Engineer: The target is a DUF2750 domain-containing protein from Hymenobacteraceae, possibly just one domain of it.

Target sequence: MTQHASTIEQKYKAFIQHVVQTEEVWGLTKNDTWATSSSSEFEDTEVILFWSSRDGAAACADDEWSDYKPESISLVEFLENWCVGMYGDELLVGTDWDSDLTGKEAEPLVVALDVVTQLKAENKTLEFTQYDSQEEFEEQLIEALEAE

Starting 94-residue minibinder: RRRRVREYTRRDFFRSLALLLFRVYARLRRAGPLSEEARKEFWRRFRRARELFREKAPAALLEAAVRYFVREFFGGGEEPSSAYRELLDVAREQ

This is the structural model for those sequences.
């Protein structure tokens, strides 16, 4: 009998694996406006939504987002700009949610560290623009998370 | 959960204290090893600055936040490194 409580975590792990494989992350956007949601766990906290595939994002482009389009962000830009900025703005990352807004909401630096951990497991190295190396970025993520 | 929209641009870096301070820290680490005490002090000040400047701010307020942080962390507002000058330039570029 399958453990139903772990389905959300399995989809999260798949999200991490997929973005590392493609080295891009997808969002839904219109004129610099990005699809977000209210957090189910924290009052007054917003979640910015990301998908590991264009099709996953496109499947959610209905209702209030019907005129939104999937747009890719390079994985390195996602890590060094989006995750860091969202951490500063106290936003959460929604990962591969379906059209019913079911899915994991996660801390941005935790998502970034999980991505870097997967990159290392696959012997992949991204070329960072704001840091000397992927290792430097990883060490800084760890220190920031330890300080929490 | 409700569908919403948020204006969040690729240029949030120039208006985000977190991005600037992360870059400051990266440069400090490149300059040489930091003691455990210096690392803890940086992150303590980072969290404090984040609390004080929760909303994105006009360029002048962001610059004041950067000056405050640099003064408190580097021990006095003299130009201690090229990282400090670069951060002031970024803050002024609005």
């Amino acid at each position: 009998m399958t453990q139903h409580a772990s389905t959300i975590e399995q989809k999260y792990k798949a999200f991490i694996q997929h973005v590392v494989q493609t080295e891009e992350v997808w969002g839904l956007t219109k004129n610099d406006t990005w699809a977000t949601s209210s957090s189910s766990e924290f009052e007054d906290t917003e979640v910015i939504l990301f998908w590991s595939s264009r099709d996953g994002a496109a499947a959610c482009a209905d209702d209030e987002w019907s005129d939104y389009k999937p747009e890719s962000i390079s994985l390195v830009e996602f890590l060094e700009n989006w995750c860091v900025g969202m951490y500063g703005d106290e936003l959460l990352v929604g990962t591969d949610w379906d059209s019913d807004l079911t899915g994991k909401e996660a801390e941005p630096l935790v998502v970034a560290l999980d991505v870097v951990t997967q990159l290392k497991a696959e012997n992949k190295t991204l070329e960072f623009t704001q840091y000397d190396s992927q290792e430097e970025f990883e060490e800084q993520l760890i220190e920031a998370l330890e300080a929490e | 959960r409700r569908r919403r929209v948020r204006e969040y641009t690729r240029r949030d870096f120039f208006r985000s204290l977190a991005l600037l301070l992360f870059r400051v820290y990266a440069r400090l680490r490149r300059a040489g090893p930091l003691s455990e005490e210096a690392r803890k002090e940086f992150w303590r000040r980072f969290r404090r600055a984040r609390e004080l400047f929760r909303e994105k701010a006009p360029a002048a307020l962001l610059e004041a936040a950067v000056r405050y942080f640099v003064r408190e962390f580097f021990g006095g507002g003299e130009e201690p490194s090229s990282a400090y000058r670069e951060l002031l330039d970024v803050a002024r570029e609005q």

What is the site like?

Analyst: It spans helices, strands and loops, mixing acidic side chains with hydrophobic patches. All structures and binding outcomes here are computed rather than measured.

Engineer: Binder A18, in helix 2, only grazes target V84 and G88. Is A18L deleterious to binding?

Analyst: Yes, it is predicted to be. Leucine rests against G88, but the spot may suit a small residue better. The starting design remains the template, our running best.

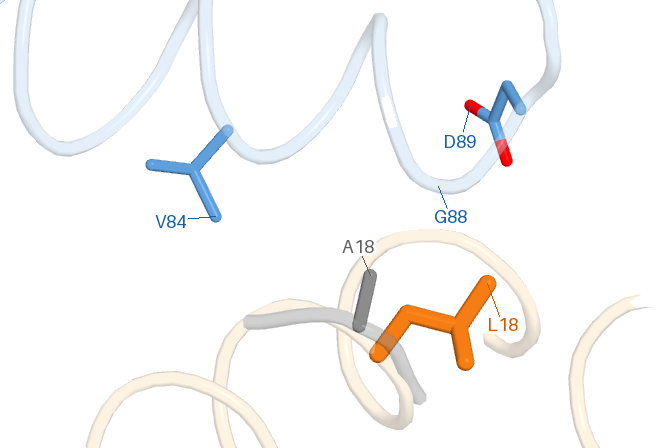
A18L near target V84, G88 and D89, with the old side chain gray, the new one orange and target residues blue. Each close-up shows one of several predicted models, with close polar atoms joined by dashes; only those that persist from model to model count as bonds in the text.

Engineer: Binder R1 lies against target S40, W97 and L101, makes hydrogen bonds there and pairs with E105. Does R1H gain or lose affinity?

Analyst: Neither, in the prediction, so the template stays. Histidine keeps the packing without the polar bonds, suggesting those are dispensable.

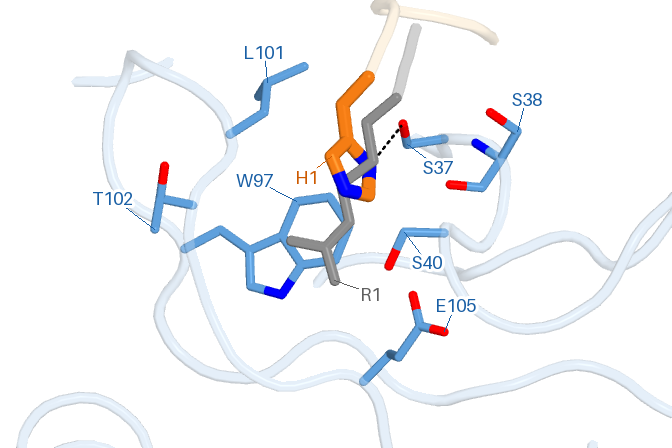
R1H near target S40, W97, L101 and E105.

Engineer: Binder Y25, in helix 2, touches target Q140 and E143 and hydrogen-bonds to the latter. Should I worry about Y25L?

Analyst: Yes, predicted binding worsens greatly, with no reliable placement of the binder. Leucine lacks both the ring and the hydroxyl, and either could matter.

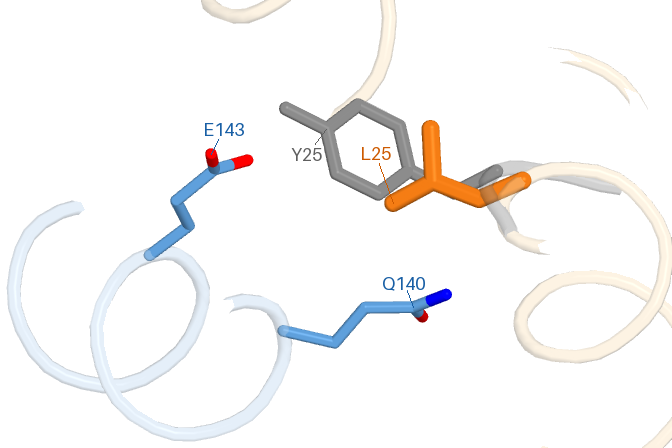
Y25L near target Q140 and E143.

Engineer: Binder F14, in helix 1, has no lasting target contact. Is F14A deleterious?

Analyst: No, it is predicted to be advantageous and becomes the template. Alanine makes no lasting contact either, but binder R4 and Y8 gain hydrogen bonds to target T36 and the G85 and M86 backbone, respectively. Removing bulk may let the neighboring loop settle.

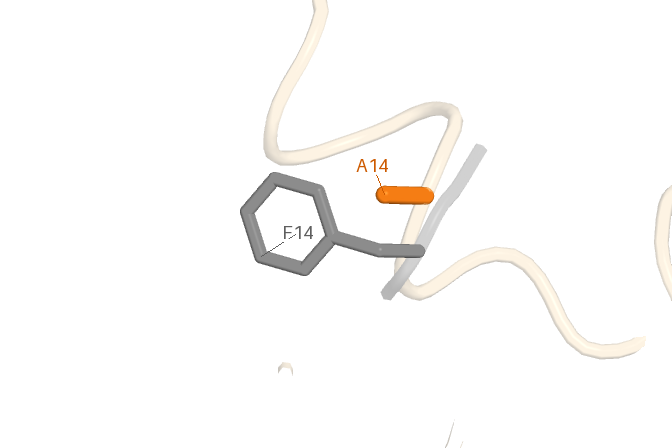
F14A, with no target residue close enough to draw.

Engineer: In that loop, R4 touches target S37 and S38, and its backbone hydrogen-bonds to T36 and W65. Does R4P gain or lose affinity?

Analyst: It loses predicted affinity and is dropped. Proline only brushes T36, and binder R1 leaves target S40. Proline's rigid ring and missing amide hydrogen probably disrupt the backbone pairing.

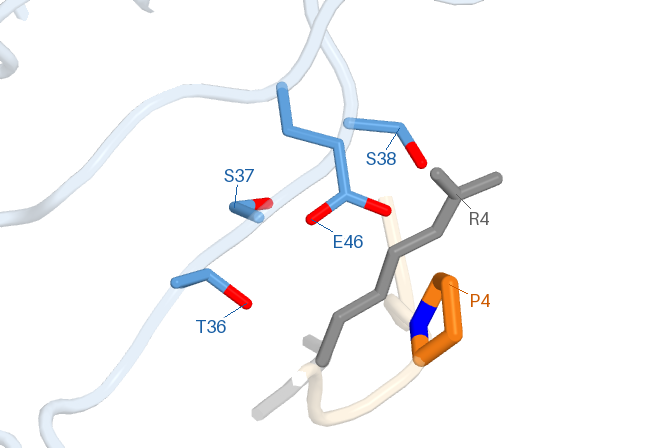
R4P near target T36, S37, S38 and E46.

Engineer: Binder F22, in helix 2, nestles among target V84, Y87, Q140 and A144, its backbone bonding to Q140. Could F22I wreck binding?

Analyst: Yes, the predicted loss is large, and no dependable complex emerges. Branched isoleucine probably cannot fill the space as a flat ring does.

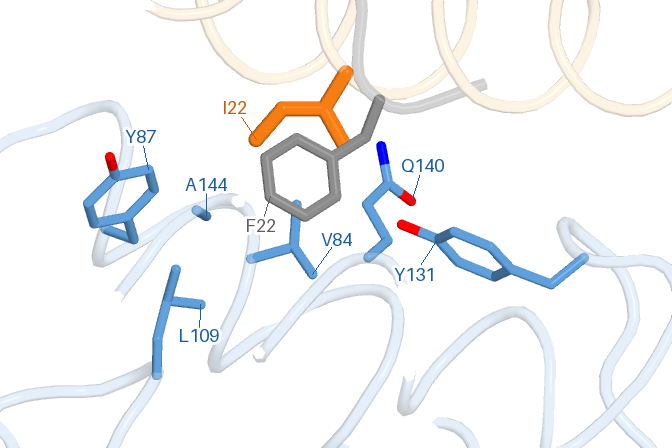
F22I near target V84, Y87, Q140 and A144.

Engineer: Is F22R, replacing the same ring, deleterious?

Analyst: Yes, severely so in the prediction, again without a trustworthy pose. A charge probably suits this largely hydrophobic pocket poorly.

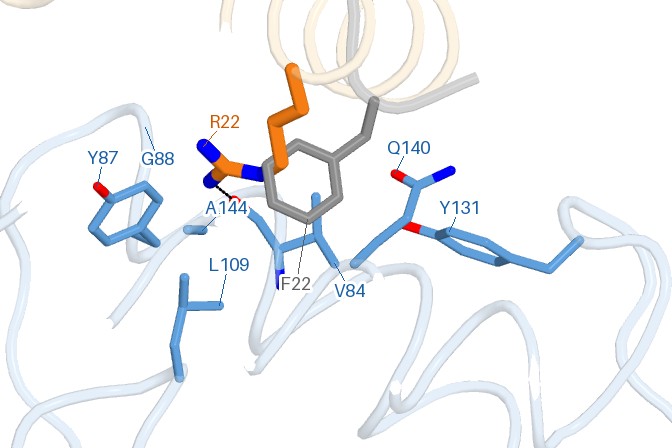
F22R near target V84, Y87, Q140 and A144.

Engineer: Binder F13, in helix 1, leans on target N81 and W82. Does F13I gain or lose affinity?

Analyst: It gains predicted affinity, joining F14A in the template. Isoleucine keeps those neighbors and adds G85, perhaps fitting more snugly. Binder R3 and R10 gain salt bridges to target D63 and E71, respectively, though some contacts with S38 and T36 disappear.

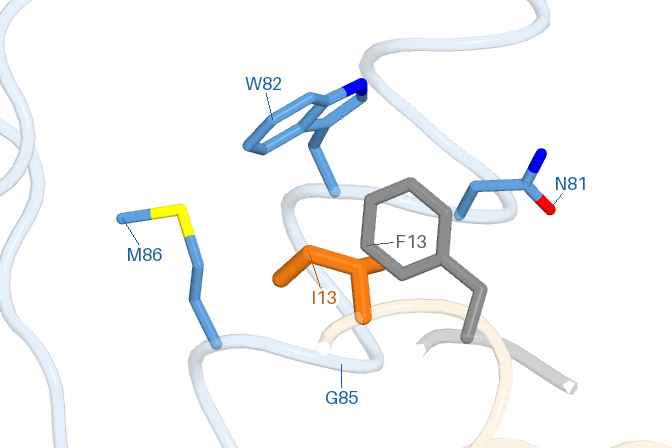
F13I near target N81, W82, G85 and M86.

Engineer: Binder loop residue R54 forms a salt bridge with target E90. Should R54N worry me?

Analyst: Yes, binding is predicted to worsen, so R54 stays. Short, neutral asparagine holds no steady contact, and new bonds elsewhere apparently fail to replace the charge pair.

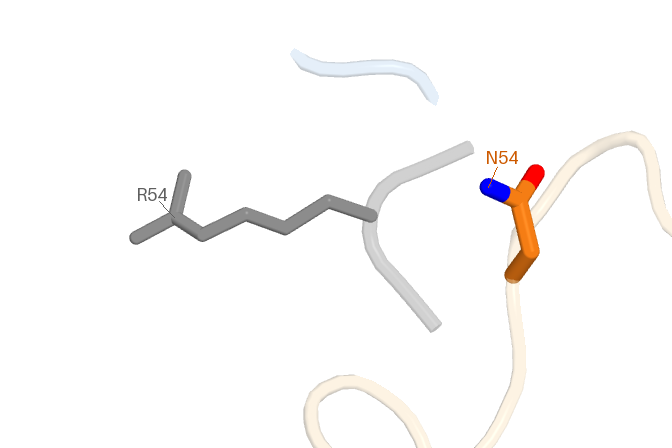
R54N, with the old binder laid onto the new pose and no target residue close enough to draw.

Engineer: Back to binder F22, between target V84, Y87, Q140 and A144. Is F22Q deleterious?

Analyst: Yes, predicted binding falls sharply, leaving the pose uncertain. Branched, charged and neutral polar replacements all fare badly, pointing to the aromatic ring itself.

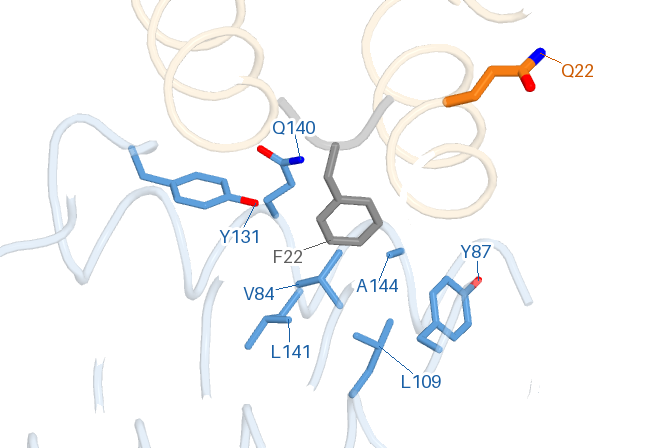
F22Q, laid onto the earlier design's pose, near target V84, Y87, Q140 and A144.

Engineer: Binder R1 still covers target S40, W97 and L101, bonding to the L101 and G103 backbone and to E105. Does R1P gain or lose affinity?

Analyst: Neither is predicted, so the template stands. Like histidine, proline retains just the packing, which seems sufficient at this chain end.

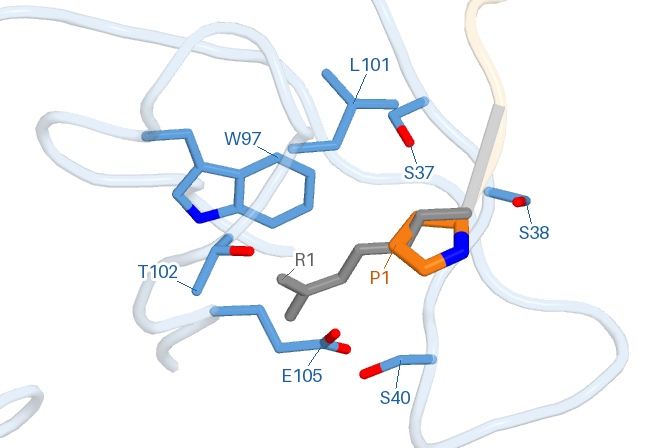
R1P near target S40, W97, L101 and E105.

Engineer: Binder R29, in helix 2, forms salt bridges with target E139 and E143. Is R29H cause for concern?

Analyst: Yes, binding is expected to weaken, so it is set aside. Histidine makes no persistent contact, perhaps because it lacks arginine's long reach and charged guanidinium tip.

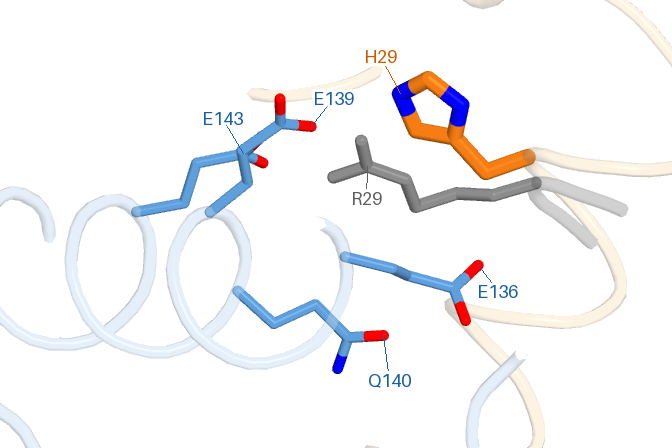
R29H near target E136, E139, Q140 and E143.

Engineer: Binder loop residue R3 lies along target D62, E64, W65 and L101, pairs with D63 and hydrogen-bonds to the backbone of C60, D62 and S99. Is R3G deleterious?

Analyst: Yes, the predicted loss is large. Glycine merely skims target S37, and binder R1 and R2 lose bonds too. The arginine likely anchors this whole segment.

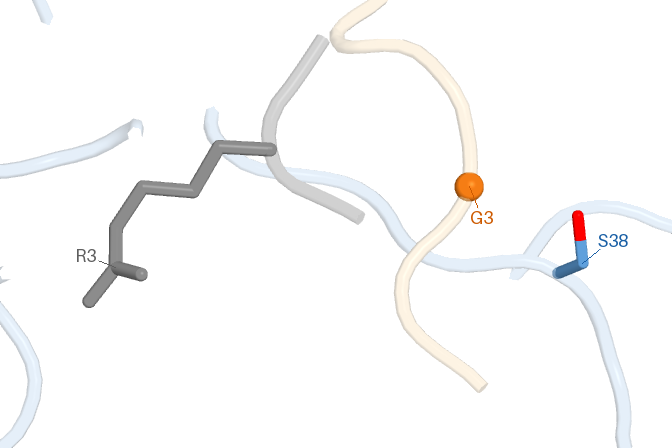
R3G near target S38, with the old binder laid onto the new pose.

Engineer: Binder R30, in helix 2, pairs with target D132 and hydrogen-bonds to the Q130 backbone. Does R30Y gain or lose affinity?

Analyst: It loses a great deal in the prediction, with no convincing bound arrangement. Tyrosine cannot supply the positive charge, and its ring may fit this loop poorly.

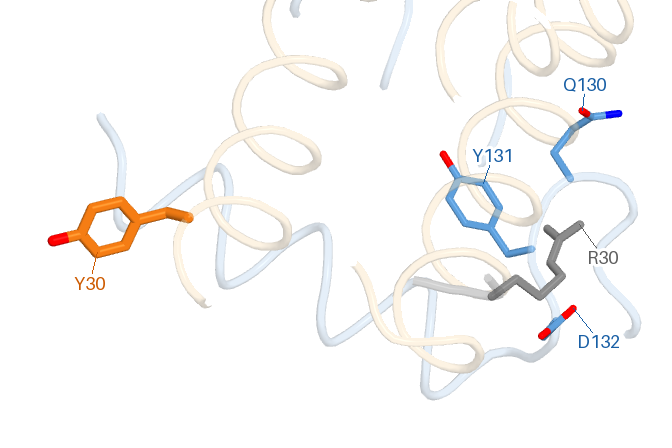
R30Y, laid onto the earlier design's pose, near target Q130, Y131 and D132.

Engineer: Returning to binder R29 and its bridges to target E139 and E143, should I worry about R29K?

Analyst: Yes, predicted binding worsens. Lysine keeps both bridges, so the contacts don't explain it. Given the histidine result too, arginine's geometry may matter beyond charge.

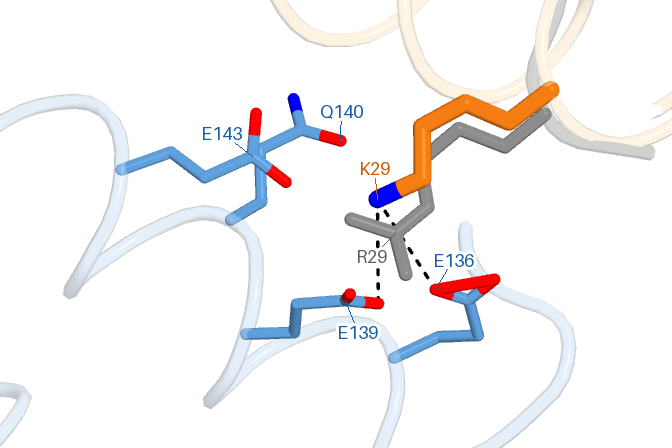
R29K near target E136, E139, Q140 and E143.

Engineer: Which design comes out best?

Analyst: F13I+F14A, predicted to bind far better than the start, with a confidently modelled interface.

Final sequence: RRRRVREYTRRDIARSLALLLFRVYARLRRAGPLSEEARKEFWRRFRRARELFREKAPAALLEAAVRYFVREFFGGGEEPSSAYRELLDVAREQ

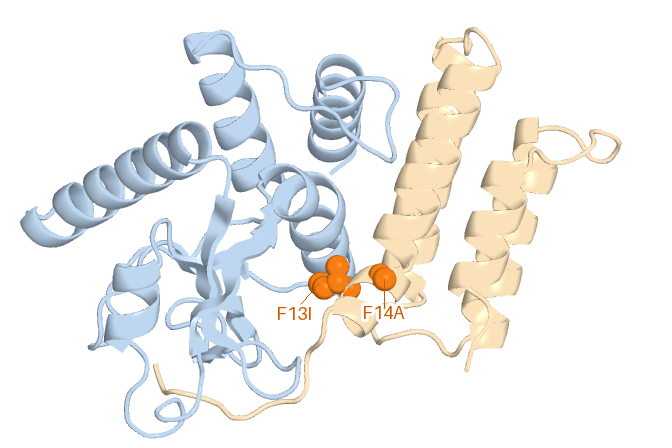
The final complex, with the target pale blue, the binder pale orange and the changed side chains as orange spheres.

Engineer: What does this target want from a binder?

Analyst: The predictions favor aromatic residues on binder helix 2: F22 among target V84, Y87, Q140 and A144, and Y25 against Q140 and E143. They favor arginine facing acidic residues, with binder R3 at target D63 and its surrounding loop, R29 at E139 and E143, R30 at D132, and R54 at E90. Replacing R3, F22, Y25 or R30 costs the most.

In binder helix 1, they prefer isoleucine at 13 and alanine at 14 over phenylalanine, while position 1 tolerates histidine or proline. They argue against leucine at 18, proline at 4, where the backbone pairs with target T36, and assuming that lysine can stand in for arginine at 29.